Designing a minibinder against a GNAT family N-acetyltransferase

The target is a GNAT family N-acetyltransferase from Bacillota.

Target sequence: MKIRLFEENDIKPIYELLKNELGYEVDYSLFVLRVEEMIKNNYLINVACIENKVVGFIGIEVSYVFELPKQIMRVNALAVDKNYQNKGIGKHLIQEVEKYAKTNNMAAITLNSGISRKTAHIFYEKQGYSKKGYSFIKYLK

Starting binder: SLSEEERRAEYRKELDELNKKYNELKKKQDEAARNGEPHKYDDEMEKLEKEYDEFIEKFPGMVDDDPYPQ

This is the structural model for those sequences.
């Protein structure tokens, strides 16, 4: 298994992962434009590969918040092909971005997990994450 | 009783079913929220949370060791 930075040819495999693993239903051409915009805005994407097949990815962004003295990293997406279970792909993907954040002296890493996803909560807590507060969303339109 | 390999397989199958259920329900909730009904599926989400709790108790210690509970 190899973890590397995103390349243009990875757009289609990532789309399929989002569709198959998370139920993503946005049109592919719109998805391509979204990813291009993310890259222009300093989003970072790593992919996990086995025998040149993309089997997982993680998307992150780096920013500031008022309450911390250094940059923070936000994990915006983490998805792994279910047919490649038991290889620790999700854990390796998160650990690699944690290493990047530590190397760049960031203050924290944050993410959201659905309220009902108790198994995901256990996973992140085992990786050293703590529940901090509620996340609120208001859809506009 | 089941071998460790058989328990791991049952664990994986049931977790996959829960995650699929979550993904489908989350999609419905997000669509409802975009249509001005953000609480339409709250009861279903609460029920699903309890199903995850029951799953965790059914497989003690296995979630802690799972590298892919996603």
């Amino acid at each position: 298994m190899k973890i590397r930075l995103f390349e243009e040819n990875d757009i289609k495999p990532i789309y399929e992962l989002l569709k198959n693993e998370l139920g993503y239903e946005v049109d592919y051409s719109l998805f391509v434009l979204r990813v291009e915009e993310m890259i222009k805005n300093n989003y970072l994407i790593n992919v996990a590969c086995i025998e040149n097949k993309v089997v997982g990815f993680i998307g992150i962004e780096v920013s500031y918040v008022f309450e911390l003295p250094k940059q923070i990293m936000r994990v915006n997406a983490l998805a792994v092909d279910k047919n490649y279970q038991n290889k620790g792909i999700g854990k390796h993907l998160i650990q690699e971005v944690e290493k990047y954040a530590k190397t760049n002296n960031m203050a924290a890493i944050t993410l959201n997990s659905g309220i009902s996803r108790k198994t995901a909560h256990i996973f992140y807590e085992k990786q050293g994450y703590s529940k901090k507060g509620y996340s609120f969303i208001k859809y506009l339109k | 009783s089941l071998s460790e390999e058989e328990r791991r397989a049952e664990y994986r199958k049931e977790l996959d079913e829960l995650n699929k259920k979550y993904n489908e329900l989350k999609k419905k909730q997000d669509e409802a929220a975009r249509n001005g009904e953000p609480h339409k599926y709250d009861d279903e989400m609460e029920k699903l949370e309890k199903e995850y709790d029951e799953f965790i108790e059914k497989f003690p210690g296995m979630v802690d060791d799972d590298p892919y509970p996603q």

All structures and binding effects here are computed predictions, not experimental measurements.

Design 1. Q: The starting binder, our first running best, has no reliable placement on the target, so its contacts are unknown. N23I in its first helix and D64Y in its tail loop: keep or toss? A: Toss; predicted binding worsens. The placement stays uncertain, so no contact explains the loss.

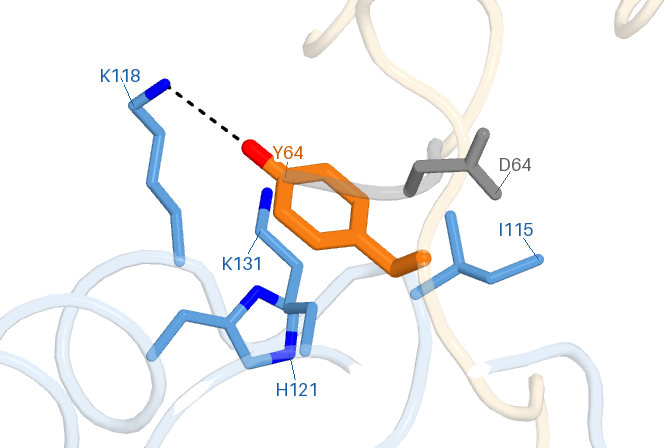
D64Y near target Ile115, Lys118 and His121, with the old binder overlaid on the new pose (old side chain gray, new orange, target residues blue). Dashes in these pictures mark polar contacts in a single prediction; the discussion ignores those that don't recur across predictions.

Design 2. Q: Does the variant with E49D in the second helix and P69V in the tail outperform the running best at binding? A: No, they are predicted to perform alike, and neither substitution is kept. This variant does have a defined position: binder Asp49 forms a salt bridge with target Lys118, and binder Val69 nestles against target Val75, Ala77, Leu78, Leu111 and Tyr124.

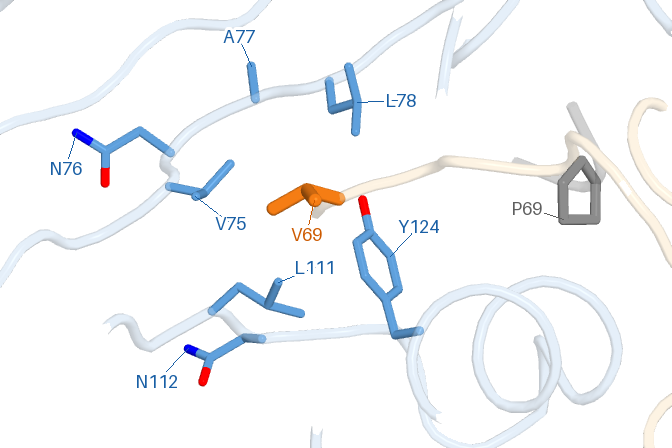
P69V near target Val75, Ala77, Leu78 and Tyr124, with the old binder overlaid on the new pose.

Design 3. Q: What do R34M in the first helix and V63H in the tail do to binding? A: They leave predicted binding about unchanged, with no dependable contacts to interpret. The starting binder remains the running best.

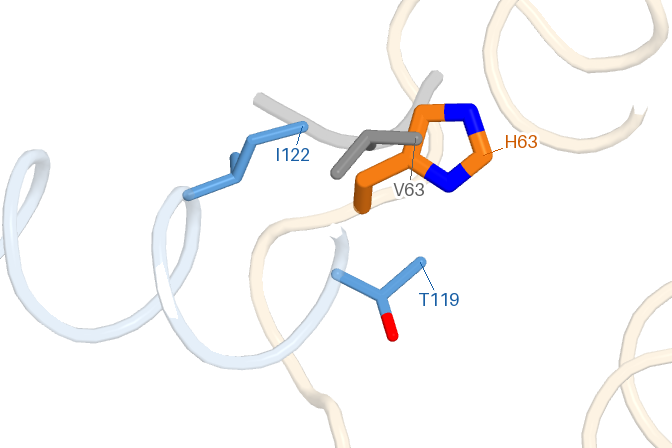
V63H beside target Thr119 and Ile122.

Design 4. Q: Is a variant with N19F in the first helix, F55R in the second and D65E in the tail worth synthesizing for tighter binding? A: No, it is predicted to bind worse. It cannot be placed reliably, and the three effects cannot be separated.

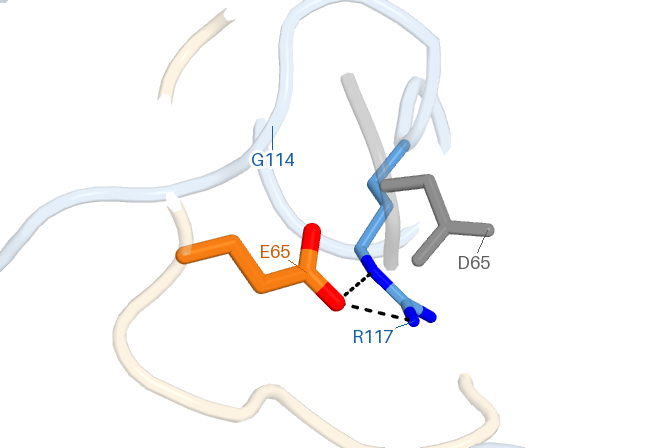
D65E near target Gly114 and Arg117, with the old binder overlaid on the new pose.

Design 5. Q: D16H and E49W replace an acidic side chain in each helix with a ring: keep or toss? A: Toss; modelled binding worsens. With no trustworthy arrangement of the complex, the cause is unclear.

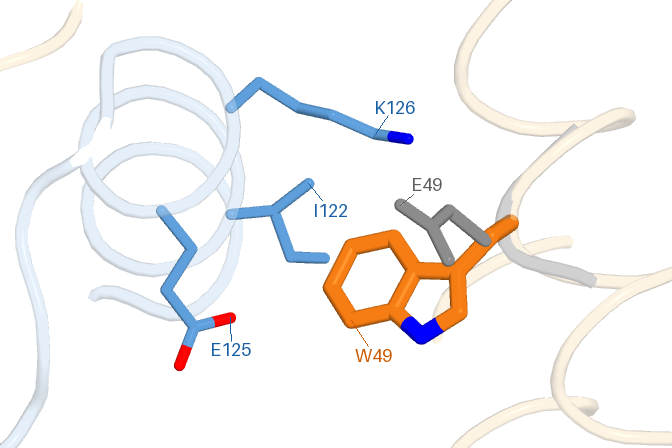
E49W near target Ile122, Glu125 and Lys126, with the old binder overlaid on the new pose.

Design 6. Q: Does the variant with R12K and N19T in the first helix and I56F in the second outperform the running best? A: No, it is predicted to underperform. Its position is again too uncertain to suggest why.

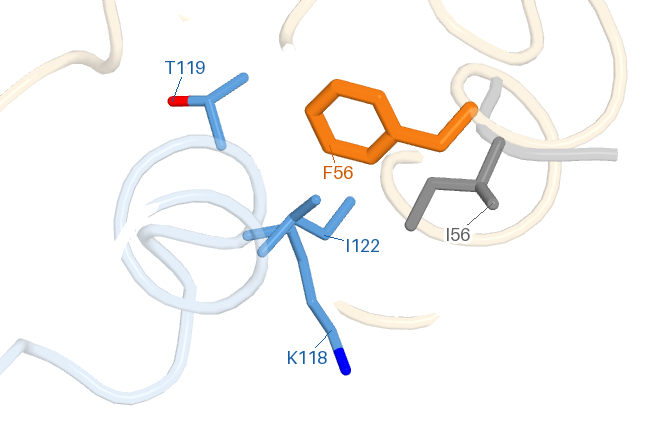
I56F beside target Lys118, Thr119 and Ile122.

Design 7. Q: D16Q and Y68Q put glutamine in the first helix and the tail of the starting binder. What does that do to binding? A: It enhances predicted binding, and this becomes the running best. The binder now settles into place. Its Gln16 hydrogen-bonds to target Gln85, while its Gln68 rests against target Leu22 and bonds through its backbone to target Arg117. A flexible, neutral amide may suit these partly polar sites, though either substitution could be responsible.

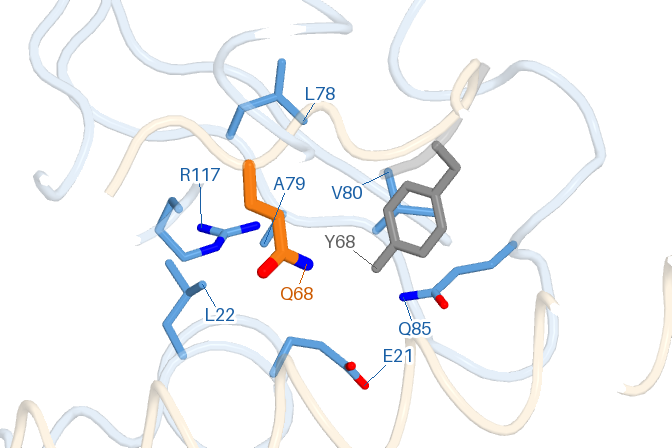
Y68Q near target Glu21, Leu22 and Arg117, with the old binder overlaid on the new pose.

Design 8. Q: Binder Met45, in the second helix, touches target Ser116. In the binder's tail, Asp66 pairs with target Arg117 and hydrogen-bonds to target Thr119, and Pro67 lies against target Leu78, Gly90 and Phe123. Is the M45H, D66Y, P67V variant worth synthesizing? A: No, it is expected to bind far worse. The binder loses its defined position, perhaps because the tail gives up both a charged anchor and proline's rigidity.

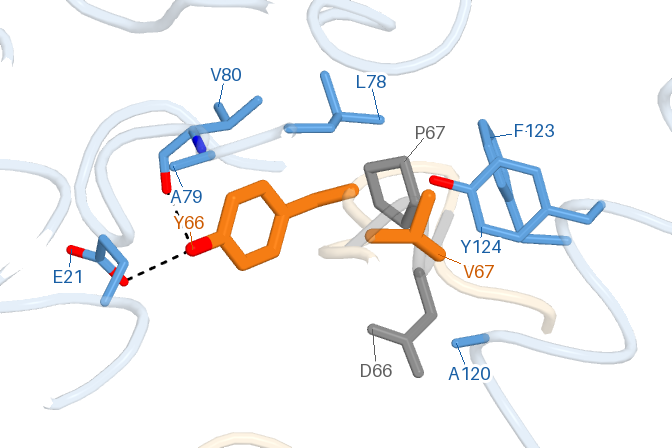
D66Y and P67V among target Leu78, Val80, Ala120, Phe123 and Tyr124.

Design 9. Q: Binder Glu49 touches target Ser116 and forms a salt bridge with target Lys118; binder Pro69 touches target Tyr124 and bonds through its backbone to target Ser113. E49G with P69V: keep or toss? A: Keep; predicted binding improves greatly, giving a new running best. Binder Gly49 only grazes the target, but Val69 fits against the target strand at Val75, Asn76 and Ala77. Binder Gln68 also gains hydrogen bonds to target Ser113, Gly114 and Tyr124. Valine plausibly suits this largely nonpolar strand. Yet P69V brings no gain alongside E49D in design 2, so the benefit may depend on the glycine or the two glutamine substitutions.

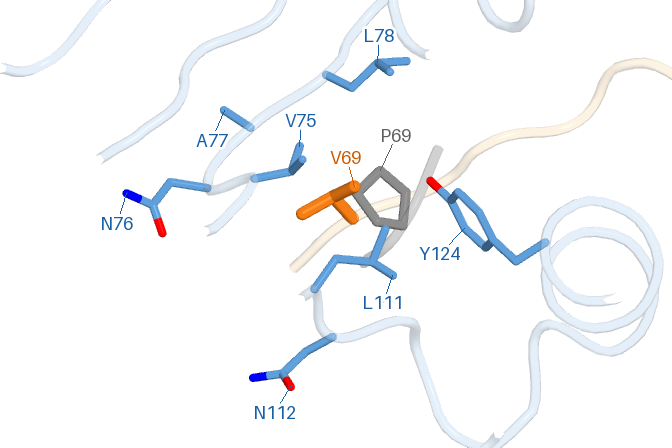
P69V beside target Val75, Asn76, Ala77, Leu78 and Tyr124.

Design 10. Q: Binder Asn19 hydrogen-bonds to target Arg117, while binder Gln68 and Gln70 bond to the target stretch from Asn112 to Gly114. Does the N19E, Q68R, Q70H variant outperform the running best? A: No, it is predicted to underperform badly. The binder shifts: its Arg68 pairs with target Glu21, its His70 reaches target Leu78 and Tyr124, and its Glu19 hardly meets target Arg117. Binder Gln16, Tyr52 and Val63 lose hydrogen bonds, so the new contacts may not repay the disruption.

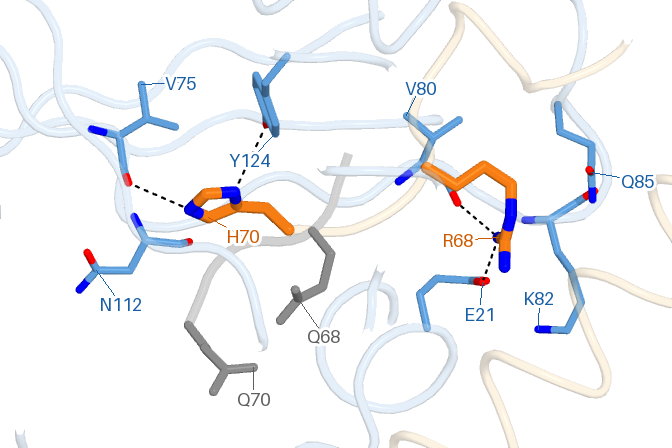
Q70H and Q68R near target Glu21, Val80 and Tyr124, with the old binder overlaid on the new pose.

Design 11. Q: Along the binder's first helix, Arg12, Leu15 and Arg34 touch target Asn86, Thr119 and Tyr139, respectively. What do R12V, L15Y and R34V do to binding? A: They impair predicted binding and are dropped. Both valines keep those partners, but binder Tyr15 makes only glancing contact, and binder Gln68 loses bonds to target Ser113 and Gly114. Tyrosine may fit less well than leucine here.

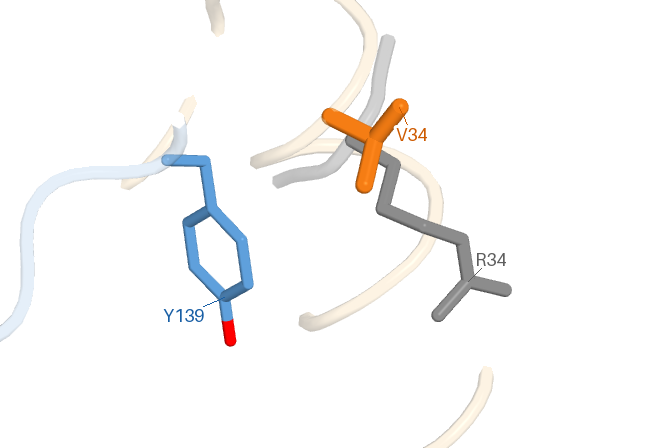
R34V beside target Tyr139.

Design 12. Q: Binder Leu15 rests on target Thr119, and binder Met45 on target Ser116. Is the L15N, M45F variant worth synthesizing? A: No, it is predicted to bind worse. Both new side chains merely brush their partners. Target Arg117 gains a bond to binder Asn23 but loses its bonds with binder Asn19, Tyr52 and Asp66, suggesting that looser packing disturbs the nearby polar network.

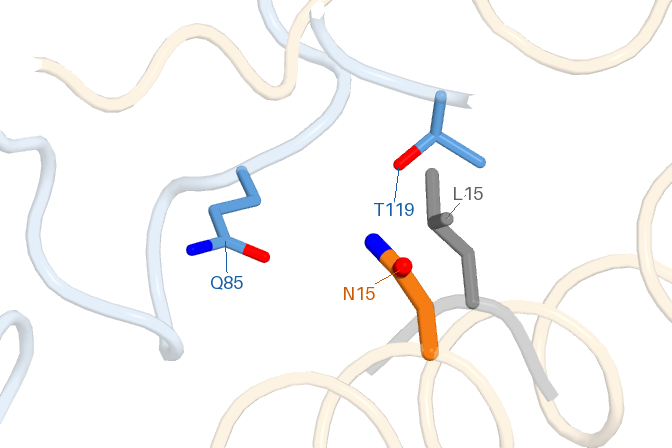
L15N near target Gln85 and Thr119.

Design 13. Q: Binder Ile56 and Val63 both lie against Thr119 and Ile122 on a target helix. I56F with V63E: keep or toss? A: Toss; computed binding worsens sharply, and the binder can no longer be placed reliably. A bulky ring or an added charge may sit poorly against target Ile122. I56F also features in the loss in design 6, though never alone.

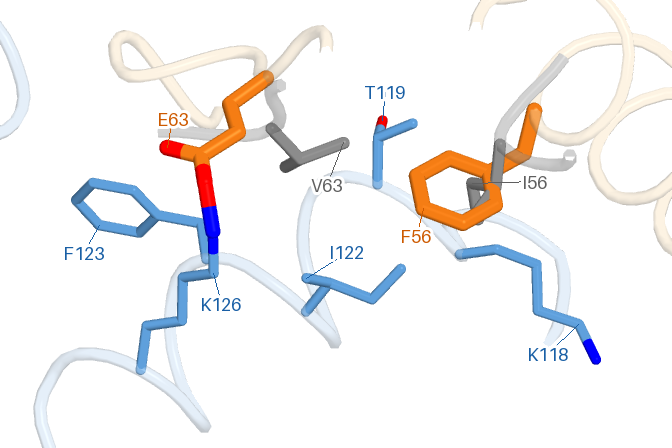
V63E and I56F beside target Lys118, Thr119, Ile122 and Lys126.

Design 14. Q: In the binder's first helix, Leu15 touches target Thr119 and Lys27 forms a salt bridge with target Glu25. Does the L15E, K27Y variant outperform the running best? A: No, its predicted binding is far weaker. Binder Glu15 hydrogen-bonds to the threonine, and binder Tyr27 touches the glutamate but cannot balance its charge. Binder Asp65 also lets go of target Gly88. Losing the salt bridge and leucine's packing probably outweighs the new hydrogen bonding.

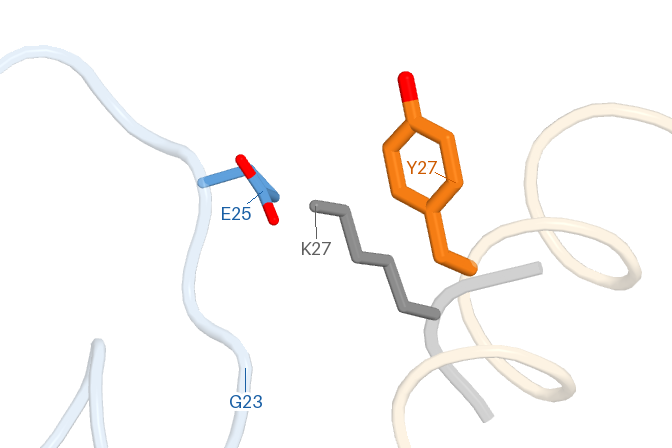
K27Y beside target Gly23 and Glu25.

Design 15. Q: Binder Lys27 pairs with target Glu25. Binder Tyr52, in the second helix, lies across target Arg117, Lys118 and Thr119, hydrogen-bonding to the arginine. What do K27A and Y52K do to binding? A: They severely impair predicted binding and are dropped. No clear placement survives. Alanine cannot form the salt bridge, and the new lysine may be repelled by that positive patch.

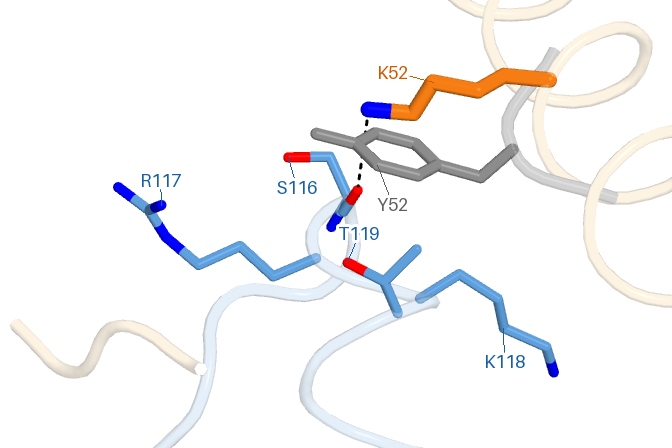
Y52K beside target Ser116, Arg117, Lys118 and Thr119.

Design 16. Q: Binder Asn23 bonds to the backbone of target Glu21 and touches target Leu22; binder Val69 covers target Val75 to Ala77. Is the N23I, V69A variant worth synthesizing? A: No, it is expected to bind worse. Binder Ile23 leans on target Glu21. Binder Ala69 gains a backbone bond to target Leu78 but gives up valine's packing, and binder Gln70 loses contact with target Ser113 and Gly114. Alanine may be too small for this site.

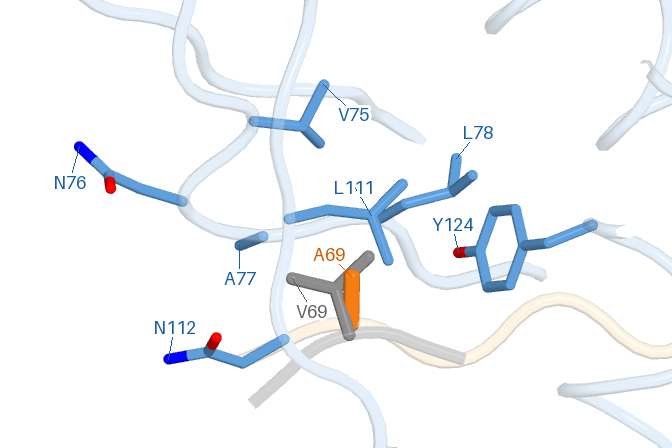
V69A beside target Val75, Asn76, Ala77 and Leu78.

Design 17. Q: In the binder's first helix, Arg12 touches target Asn86, Tyr22 touches target Arg117, and Asn23 meets target Glu21 and Leu22. R12T, Y22D and N23I: keep or toss? A: Keep; predicted binding improves, and this becomes the running best. Binder Thr12 hydrogen-bonds to target Asn86, binder Asp22 forms a salt bridge with target Arg117, and binder Ile23 rests against target Leu22. Because N23I also appears in the losses in designs 1 and 16, the new polar contacts are a tempting explanation, but no substitution is isolated.

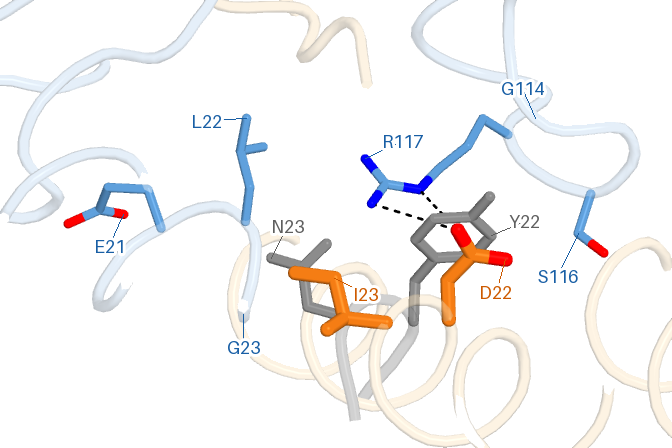
N23I and Y22D near target Glu21, Leu22 and Arg117.

Design 18. Q: In the binder's first helix, Arg7 and Gln29 make no lasting target contact, and Arg8 just grazes target Asn86. Does the R7K, R8M, Q29R variant outperform the running best? A: No, they are predicted to perform alike, so the running best stands. Binder Met8 now lies against target Asn86, while the other two stay clear. These positions are probably too peripheral to matter much.

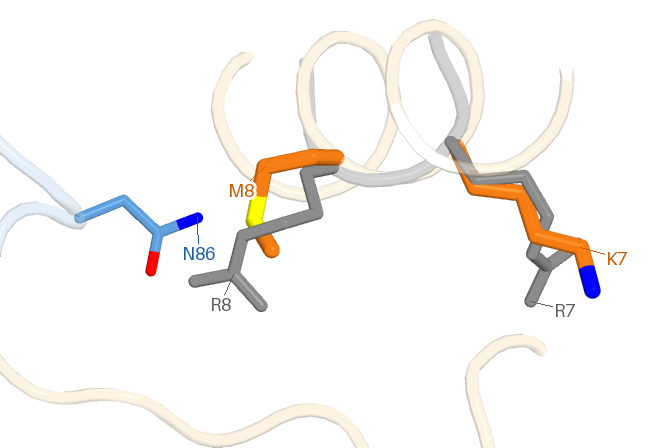
R8M and R7K with target Asn86.

The overall best is design 17, predicted to bind far better than the start, with a confidently modelled interface. It carries R12T, D16Q, Y22D, N23I, E49G, Y68Q and P69V.

Final binder: SLSEEERRAEYTKELQELNKKDIELKKKQDEAARNGEPHKYDDEMEKLGKEYDEFIEKFPGMVDDDPQVQ

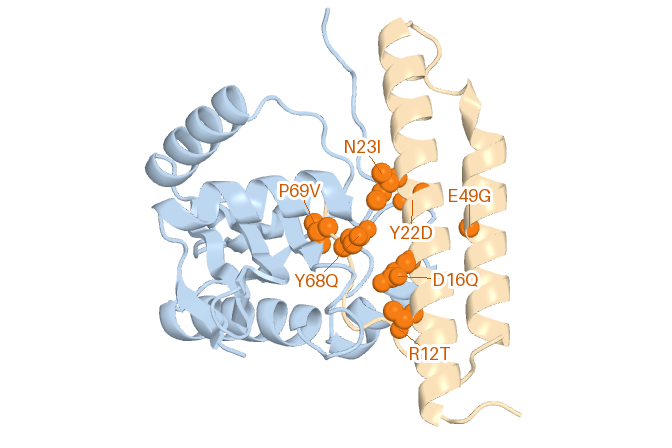
The final complex, with the target pale blue, the binder pale orange and side chains that differ from the start as orange spheres.

What does this target want from a binder? Since the substitutions come in groups, preferences at single positions are inferences. In the binder's tail, the predictions favor valine at 69 against the target strand from Val75 to Leu78, and a neutral amide at 68 near target Leu22 and Arg117. They also favor retaining binder Pro67 against target Phe123 and Tyr124, and the aspartates at 64 to 66, which hydrogen-bond to target Thr119 and the target backbone around Gly88.

On the binder's helices, the predictions favor surrounding target Arg117 with an amide at 19, an acid at 22 and tyrosine at 52. Neutral polar side chains at 12 and 16 suit target Asn86 and Gln85, and a positive charge at 27 complements target Glu25. Aliphatic side chains supply packing: binder Leu15 on target Thr119, binder Ile23 on target Leu22, and binder Ile56 on target Ile122.

The predictions disfavor designs that replace binder Leu15 or Lys27, shrink Val69, remove Asp66 and Pro67, combine a bulky ring at 56 with an acid at 63, or introduce positive charge at 52 or 68.